The target was a bacterial B-glycosyltransferase.

Target sequence: MDIIVKLEVDMTLTVAMITLNEEKNLERTLKSVQDFADEIVIVDSGSTDKTEEIAKKFGAKFVYQQWLGYGPQRNRAIELSTSDWILNIDADEEISPELANKIKAIKENSRYKVYKINFMSVCFNKK

Starting minibinder sequence: MKVVVLFKRDPETGELKLIILVEENGEIRIYKLPSKDALEKVNKVRDGEWELLPDGEEVDDSEV

Predicted complex (target, then binder):
């Protein structure tokens, strides 16, 4: 007799991005991901506009790092991310509903671990 | 065309595995890349060098 055991595992997702003076785009981008973002991490290289204000409105972890190039800045945001999943996007990359649904599905499908336990096989292996 | 990068953290090792989502004309393709140099590849893709994706394997939703 086969027994199907479905373990529900709480998977989390960080949205990680870098910013510099993104007040025109950031709110739209954050709104497009807020339904599935458990954590928002923003590495900022010295914004002087409303970027920080907007980021904090969405509860983002807002961290300053001197500009070291795209690679180092994005790497820092990923290092600060604590979730099982990390979505790395630019501050002006509003996520379409279709792409958001795909990401949500990927996250949800990773939520369950399915075990098939053959009861007779387990007993037999205990010789 | 939009290129979006997901990382999946291995819960035991903390290793990040790279998954690329490419949205073009309403279609979404998924590429799975080796974890080696994943962050460097992400930066190249997002800087407009997305054609470097061919060293990844295109997968369907069930393979992610």
């Amino acid at each position: 007799m086969d027994i199907i055991v479905k373990l529900e595992v709480d998977m989390t997702l960080t949205v990680a991005m870098i910013t510099l003076n993104e007040e025109k785009n950031l709110e739209r981008t954050l709104k497009s991901v807020q339904d599935f973002a458990d954590e928002i991490v923003i590495v900022d290289s010295g914004s002087t506009d409303k970027t920080e204000e907007i980021a904090k409105k969405f509860g983002a972890k807002f961290v300053y790092q001197q500009w070291l190039g795209y690679g180092p800045q994005r790497n820092r945001a990923i290092e600060l991310s604590t979730s099982d999943w990390i979505l790395n996007i630019d501050a002006d990359e509003e996520i379409s509903p279709e792409l958001a649904n795909k990401i949500k599905a990927i996250k949800e499908n990773s939520r369950y671990k399915v075990y098939k336990i053959n009861f007779m096989s387990v007993c037999f292996n205990k010789k | 065309m939009k290129v979006v990068v997901l990382f999946k953290r291995d819960p035991e090792t903390g290793e990040l595995k790279l998954i690329i989502l490419v949205e073009e004309n309403g279609e979404i393709r998924i590429y799975k890349l080796p974890s080696k140099d994943a962050l460097e590849k992400v930066n190249k893709v997002r800087d407009g060098e997305w054609e470097l994706l061919p060293d990844g394997e295109e997968v369907d939703d069930s393979e992610v």

All structures and binding effects described here were predicted computationally, and none was measured.

In trial 1, R9H+E23Y was predicted to destabilize the complex severely, so the starting design remained the template, the best design so far. Binder R9, on strand 1, had hydrogen-bonded to the backbone of target S81, S83 and D84, and binder E23, on strand 2, to target S96. The variant could not be placed reliably. Histidine may have lacked arginine's reach, although either swap could have been responsible.

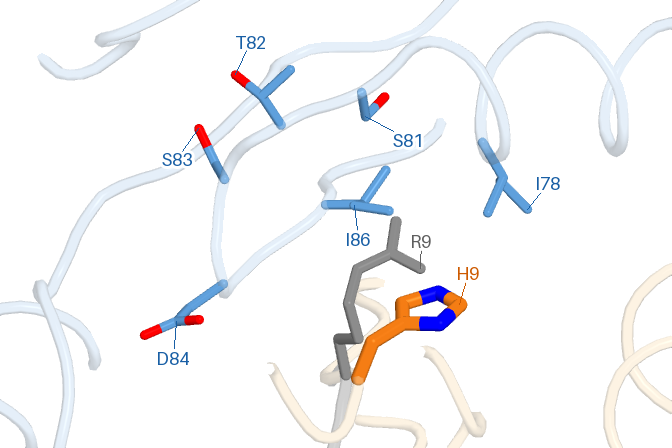
R9H near target S81, S83 and D84, with the old side chain gray, the new one orange and target residues blue. Only one of the repeated predictions is pictured each time, with dashes for its possible hydrogen bonds; some don't hold up in repeat predictions, and the text doesn't count them.

K2R+N43Q, in trial 2, was predicted to stabilize the complex and became the template. On strand 1, arginine kept lysine's hydrogen bond to the backbone of target E94. On helix 1, the longer glutamine exchanged packing on target G71 for contact with Y70 and a hydrogen bond to R74, a possible source of the gain.

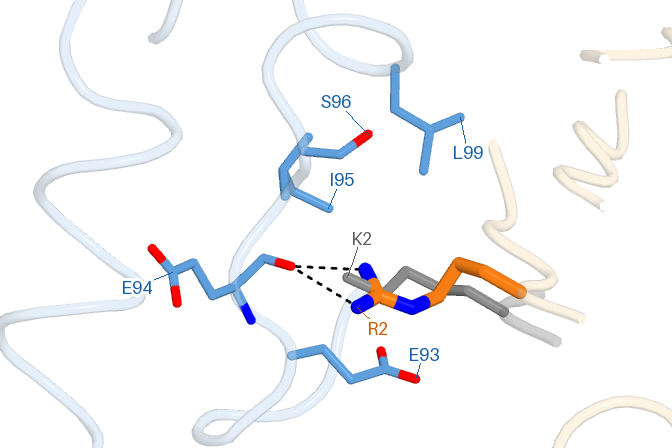
K2R beside target E93 and E94.

Trial 3 introduced V4K+L6S, and the predicted destabilization was large. Both strand 1 side chains had rested against target L87, with the valine also touching L99 and the leucine W85. No dependable binding mode emerged, probably because charged and polar groups suited this hydrophobic surface poorly.

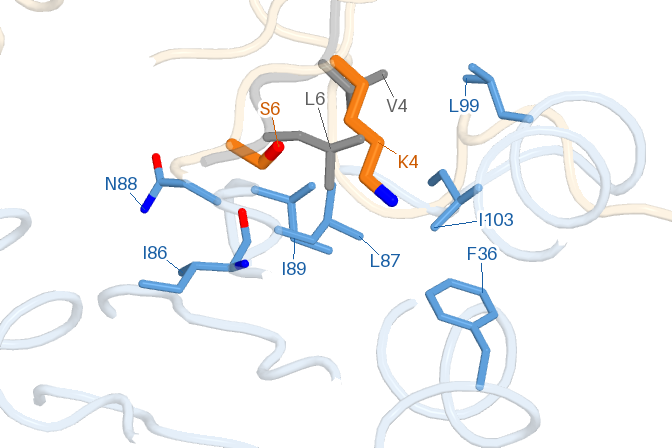
V4K+L6S overlaid on the template's pose, with target L87, L99 and I103.

L21S+E23W was likewise predicted to destabilize the complex greatly in trial 4. Binder L21, on strand 2, had nestled against target L99, I103 and I106, which a small polar serine could hardly cover. Tryptophan may also have disrupted the bond to target S96, but the variant's placement was uncertain.

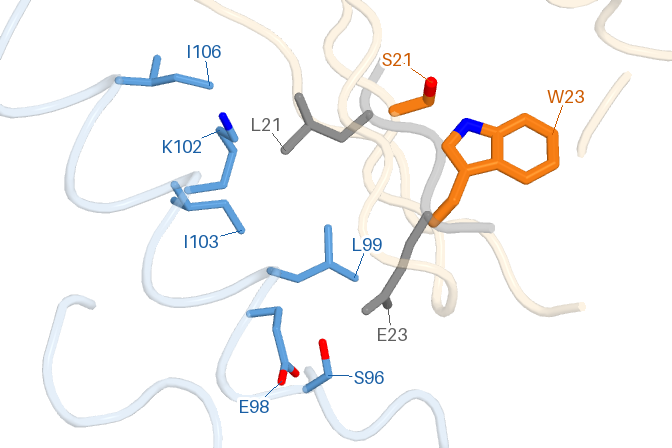
L21S+E23W overlaid on the template's pose, with target S96, L99, I103 and I106.

For L16V+D61S, trial 5 predicted a strong destabilization. Binder L16, on strand 2, had only grazed target I78 and I86, whereas binder loop residue D61 had formed a salt bridge with target K102. Losing that charge was a plausible cause, though no reliable structure was available to support it.

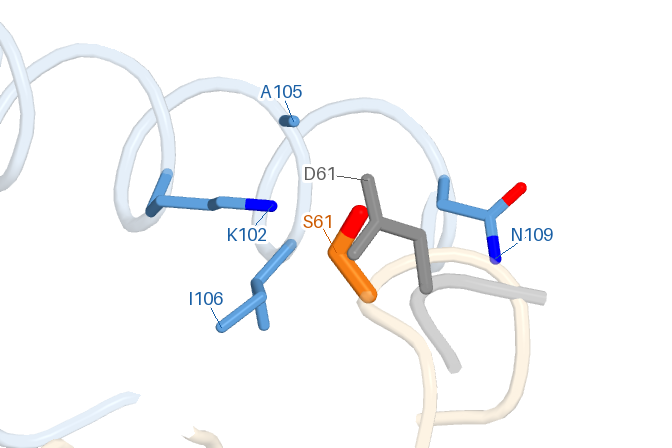
D61S near target K102 and N109.

In trial 6, F7W+R46E was predicted to destabilize the complex. On strand 1, tryptophan preserved phenylalanine's contacts with target I78 and I86. On helix 1, glutamate gained a salt bridge to target R74 but gave up arginine's hydrogen bonds to N88 and salt bridges to D90 and E93. Reversing the charge near those acidic residues was the likelier cost.

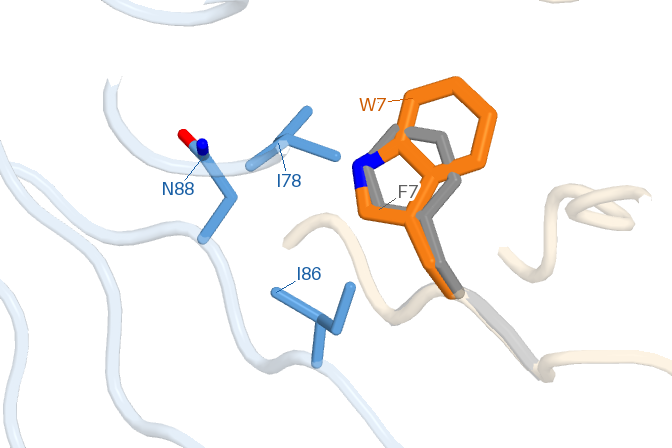
F7W beside target I78, I86 and N88.

V5I+L6Q followed in trial 7, with a large predicted destabilization. Binder V5 had paired with target N88 through the backbone, which isoleucine could in principle also do. The variant had no trustworthy pose, but as in trial 3, a polar residue had replaced the leucine lying on target W85 and L87, suggesting that this position needed a hydrophobic side chain.

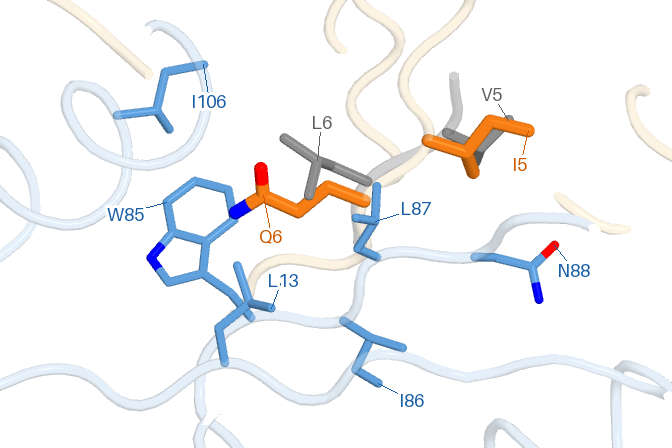
V5I+L6Q overlaid on the template's pose, with target W85, L87 and N88.

Trial 8 combined E23N+D61E, which was predicted to destabilize the complex sharply. Asparagine removed a negative charge near target E98 but may have been too short to maintain contact with S96 and L99. The loop swap conserved the charge facing target K102. With the binding geometry unresolved, these readings stayed tentative.

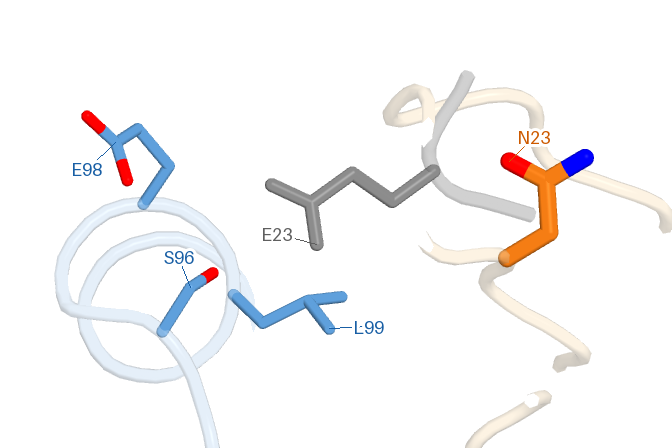
E23N overlaid on the template's pose, with target S96, E98 and L99.

V42F+D61E was predicted to stabilize the complex in trial 9, and both swaps were carried forward. On helix 1, valine had scarcely reached target R74 and N88, while the larger phenylalanine lay against both and against I78. Binder E61 kept the salt bridge to target K102 and added a hydrogen bond to N109. These gains apparently outweighed losses elsewhere, including the bond from binder Q43 to target R74. The tolerance of D61E here also pointed to E23N as the problem in trial 8.

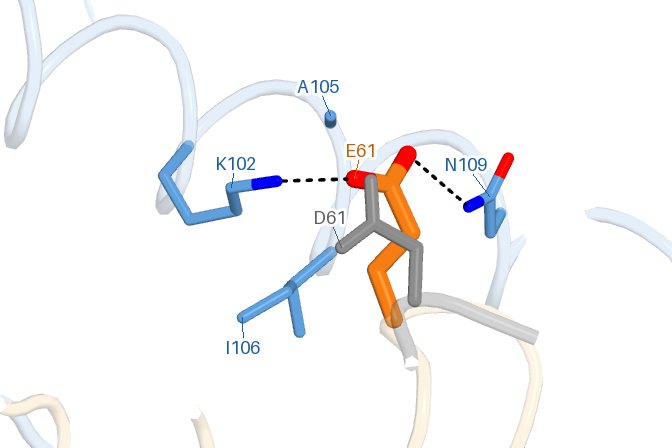
D61E beside target K102 and N109.

In trial 10, V5P+S35P+Q43N brought a predicted stabilization and gave the next template. Binder P5 retained the backbone bond with target N88, and the restored N43 hydrogen-bonded to target R74 and N75, whereas glutamine had by then been bonding to the G71 backbone. Binder loop position 35 made no lasting target contact before or after. The prolines may have stiffened the binder, but no swap was tested alone.

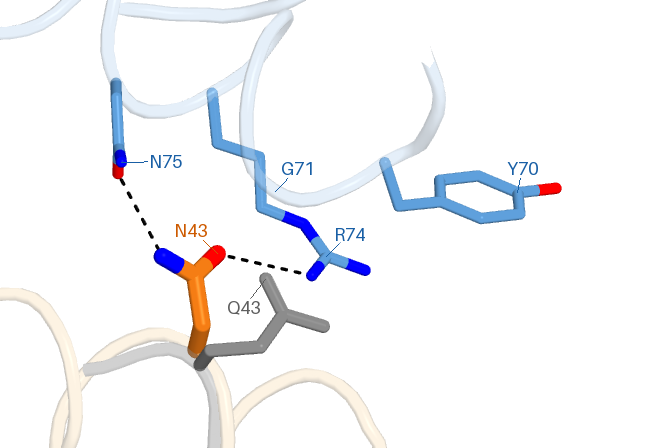
Q43N among target G71, R74 and N75.

With V22A+S62D, trial 11 left predicted stability essentially unchanged, and the template was kept. Consistent with this, binder position 22 on strand 2 stayed out of the interface, and either residue at loop position 62 merely brushed target N109.

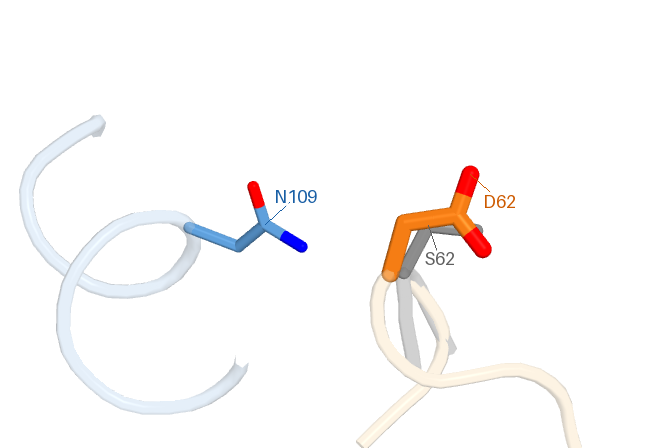
S62D near target N109.

L6F+F7V+I30M, in trial 12, was predicted to destabilize the complex severely. Binder F6 still touched target W85 and L87 but exchanged I106 for L13. Binder V7 kept its backbone bond yet lost the packing on target I78 and I86, and binder M30, on strand 3, lost contact with target I106. The backbone bond between binder P5 and target N88 also disappeared, suggesting that the altered side-chain sizes had disturbed the seating of strand 1.

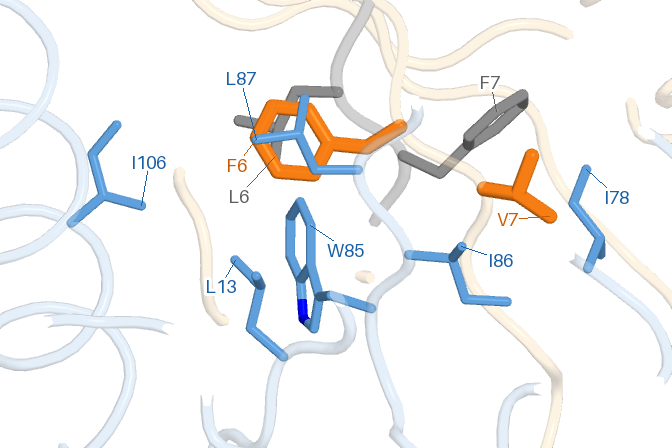
L6F+F7V with target L13, I78, W85, I86 and L87.

Trial 13 paired R9D+F42Y, for which a large destabilization was predicted. Aspartate could not reproduce arginine's side-chain hydrogen bond donation to the backbone of target S81 and S83, while tyrosine added a hydroxyl to the ring that had packed against R74, I78 and N88. No convincing pose was found, as in the earlier trial that removed binder R9.

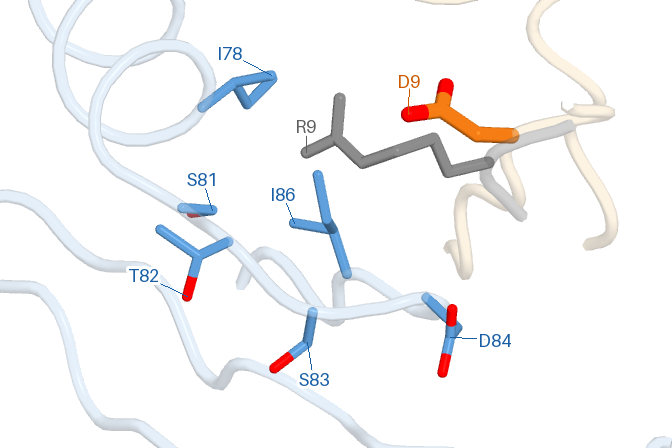
R9D near target S81, S83 and D84.

In trial 14, F42A+N43L+E61D was predicted to destabilize the complex greatly. Alanine lost the phenylalanine's packing, and leucine touched target G71 and R74 but could not replace asparagine's hydrogen bonds to R74 and N75. Binder R46 also lost its bonds to target N88. Because the salt bridge to target K102 survived, the helix 1 swaps seemed the more likely cause.

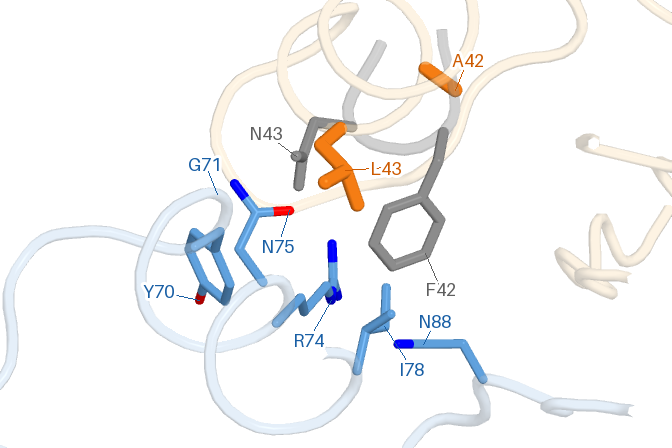
F42A+N43L with target G71, R74, N75, I78 and N88.

For K17R+P54K, trial 15 predicted a more stable complex, and the pair entered the template. Neither binder position, on strand 2 and helix 2 respectively, made persistent contact with the target, and binder I19 stopped touching target W85. The contacts did not explain the gain.

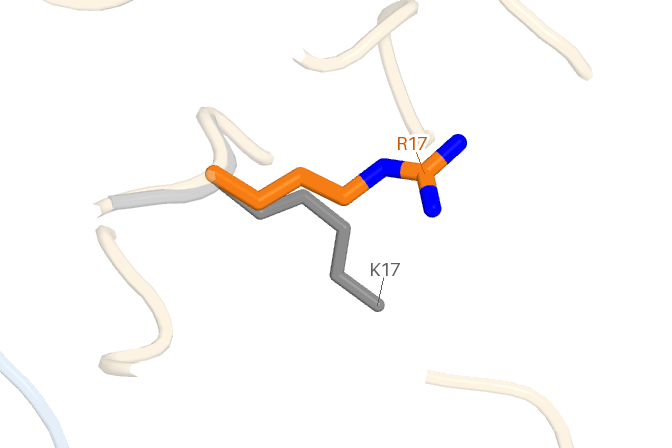
K17R, with no target residue close enough to be drawn.

L21F+R46Q made no appreciable difference to predicted stability in trial 16 and was not retained. Phenylalanine kept contact with target L99 and I103 and also reached I106. Glutamine lost the salt bridges to target D90 and E93 but still touched R74 and hydrogen-bonded to N88. The swaps may have offset each other, or each may have mattered little.

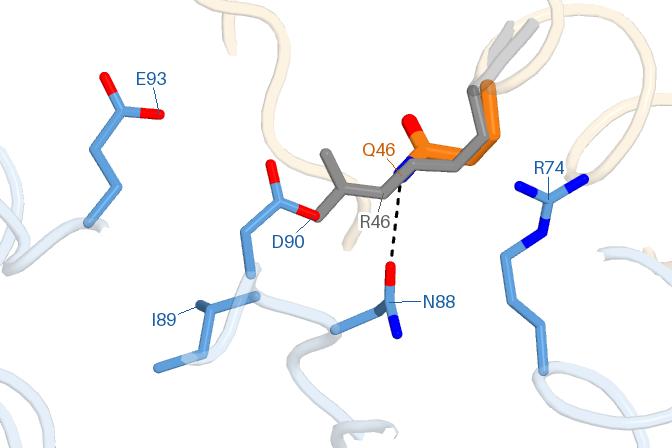
R46Q beside target R74, N88, D90 and E93.

In trial 17, R2M+R46Y was predicted to destabilize the complex. Methionine stayed against target E93 but lacked arginine's hydrogen bonds to the E93 and E94 backbone. Tyrosine bonded to target N88 without replacing the salt bridges, and binder N43 and D47 lost their polar links to target R74. Removing both positive charges from this acidic patch plausibly contributed.

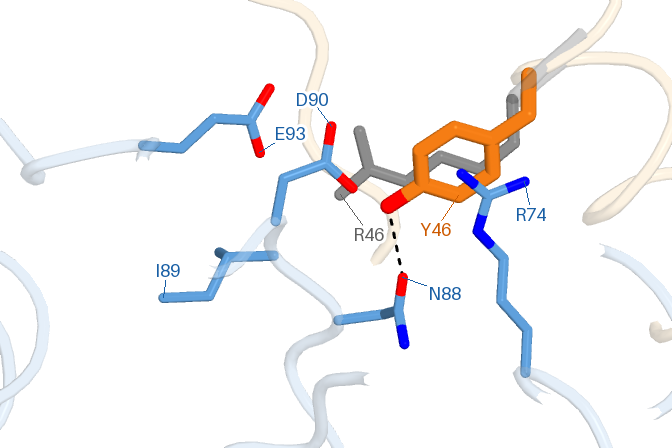
R46Y beside target R74, N88, D90 and E93.

P5S+F7W+R46L, in trial 18, gave a predicted destabilization. The strand 1 swaps preserved backbone pairing, but neither binder W7 nor L39 now packed against target I78. Binder L46 touched target R74 and, unlike glutamine, could not maintain a hydrogen bond to N88. The salt bridges were also gone, so lost packing and lost polar contacts may both have counted.

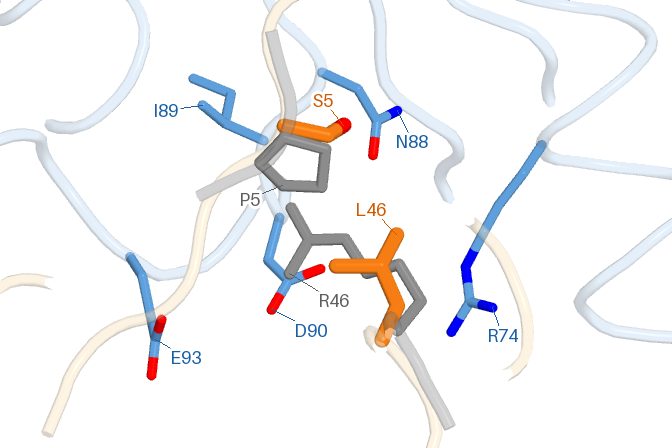
P5S+R46L with target R74, N88, D90 and E93.

The best design came from trial 15 and was predicted to form a far more stable complex than the starting design, with a confidently modelled interface. It carried K2R+V5P+K17R+S35P+V42F+P54K+D61E, position 43 having returned to asparagine.

Final sequence: MRVVPLFKRDPETGELRLIILVEENGEIRIYKLPPKDALEKFNKVRDGEWELLKDGEEVDESEV

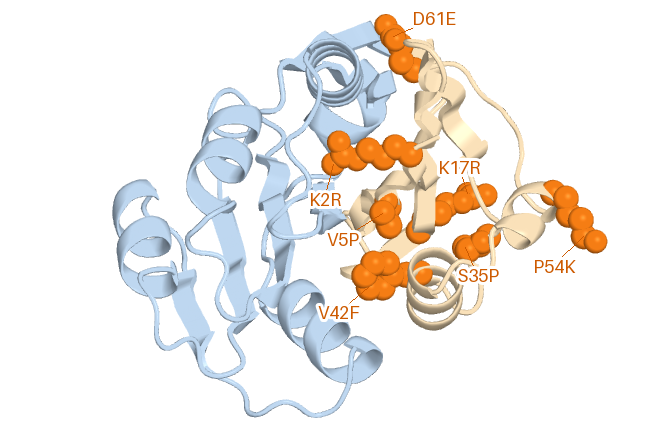
The whole final complex, with the target pale blue, the binder pale orange and side chains that differ from the start as orange spheres.

The predictions favored a binder whose strand 1 paired with the backbone of target D84, I86 and N88, supported by hydrophobic side chains. Binder V4, L6 and L21 covered target W85, L87, L99, I103 and I106, while phenylalanines at binder positions 7 and 42 met target I78. Around this core, they favored arginines at binder positions 2 and 9 for bonding to target loop backbones, E23 for target S96, N43 for target R74 and N75, and an acidic residue at 61 for target K102. Binder position 46 suited arginine, which engaged target N88, D90 and E93, although glutamine was tolerated alongside L21F. The swaps to avoid, all inferred from combinations, were those that put polar residues in the hydrophobic core, shrank binder F7 or F42, replaced R9 or E23, removed the charge at 61, or placed glutamate, leucine or tyrosine at 46.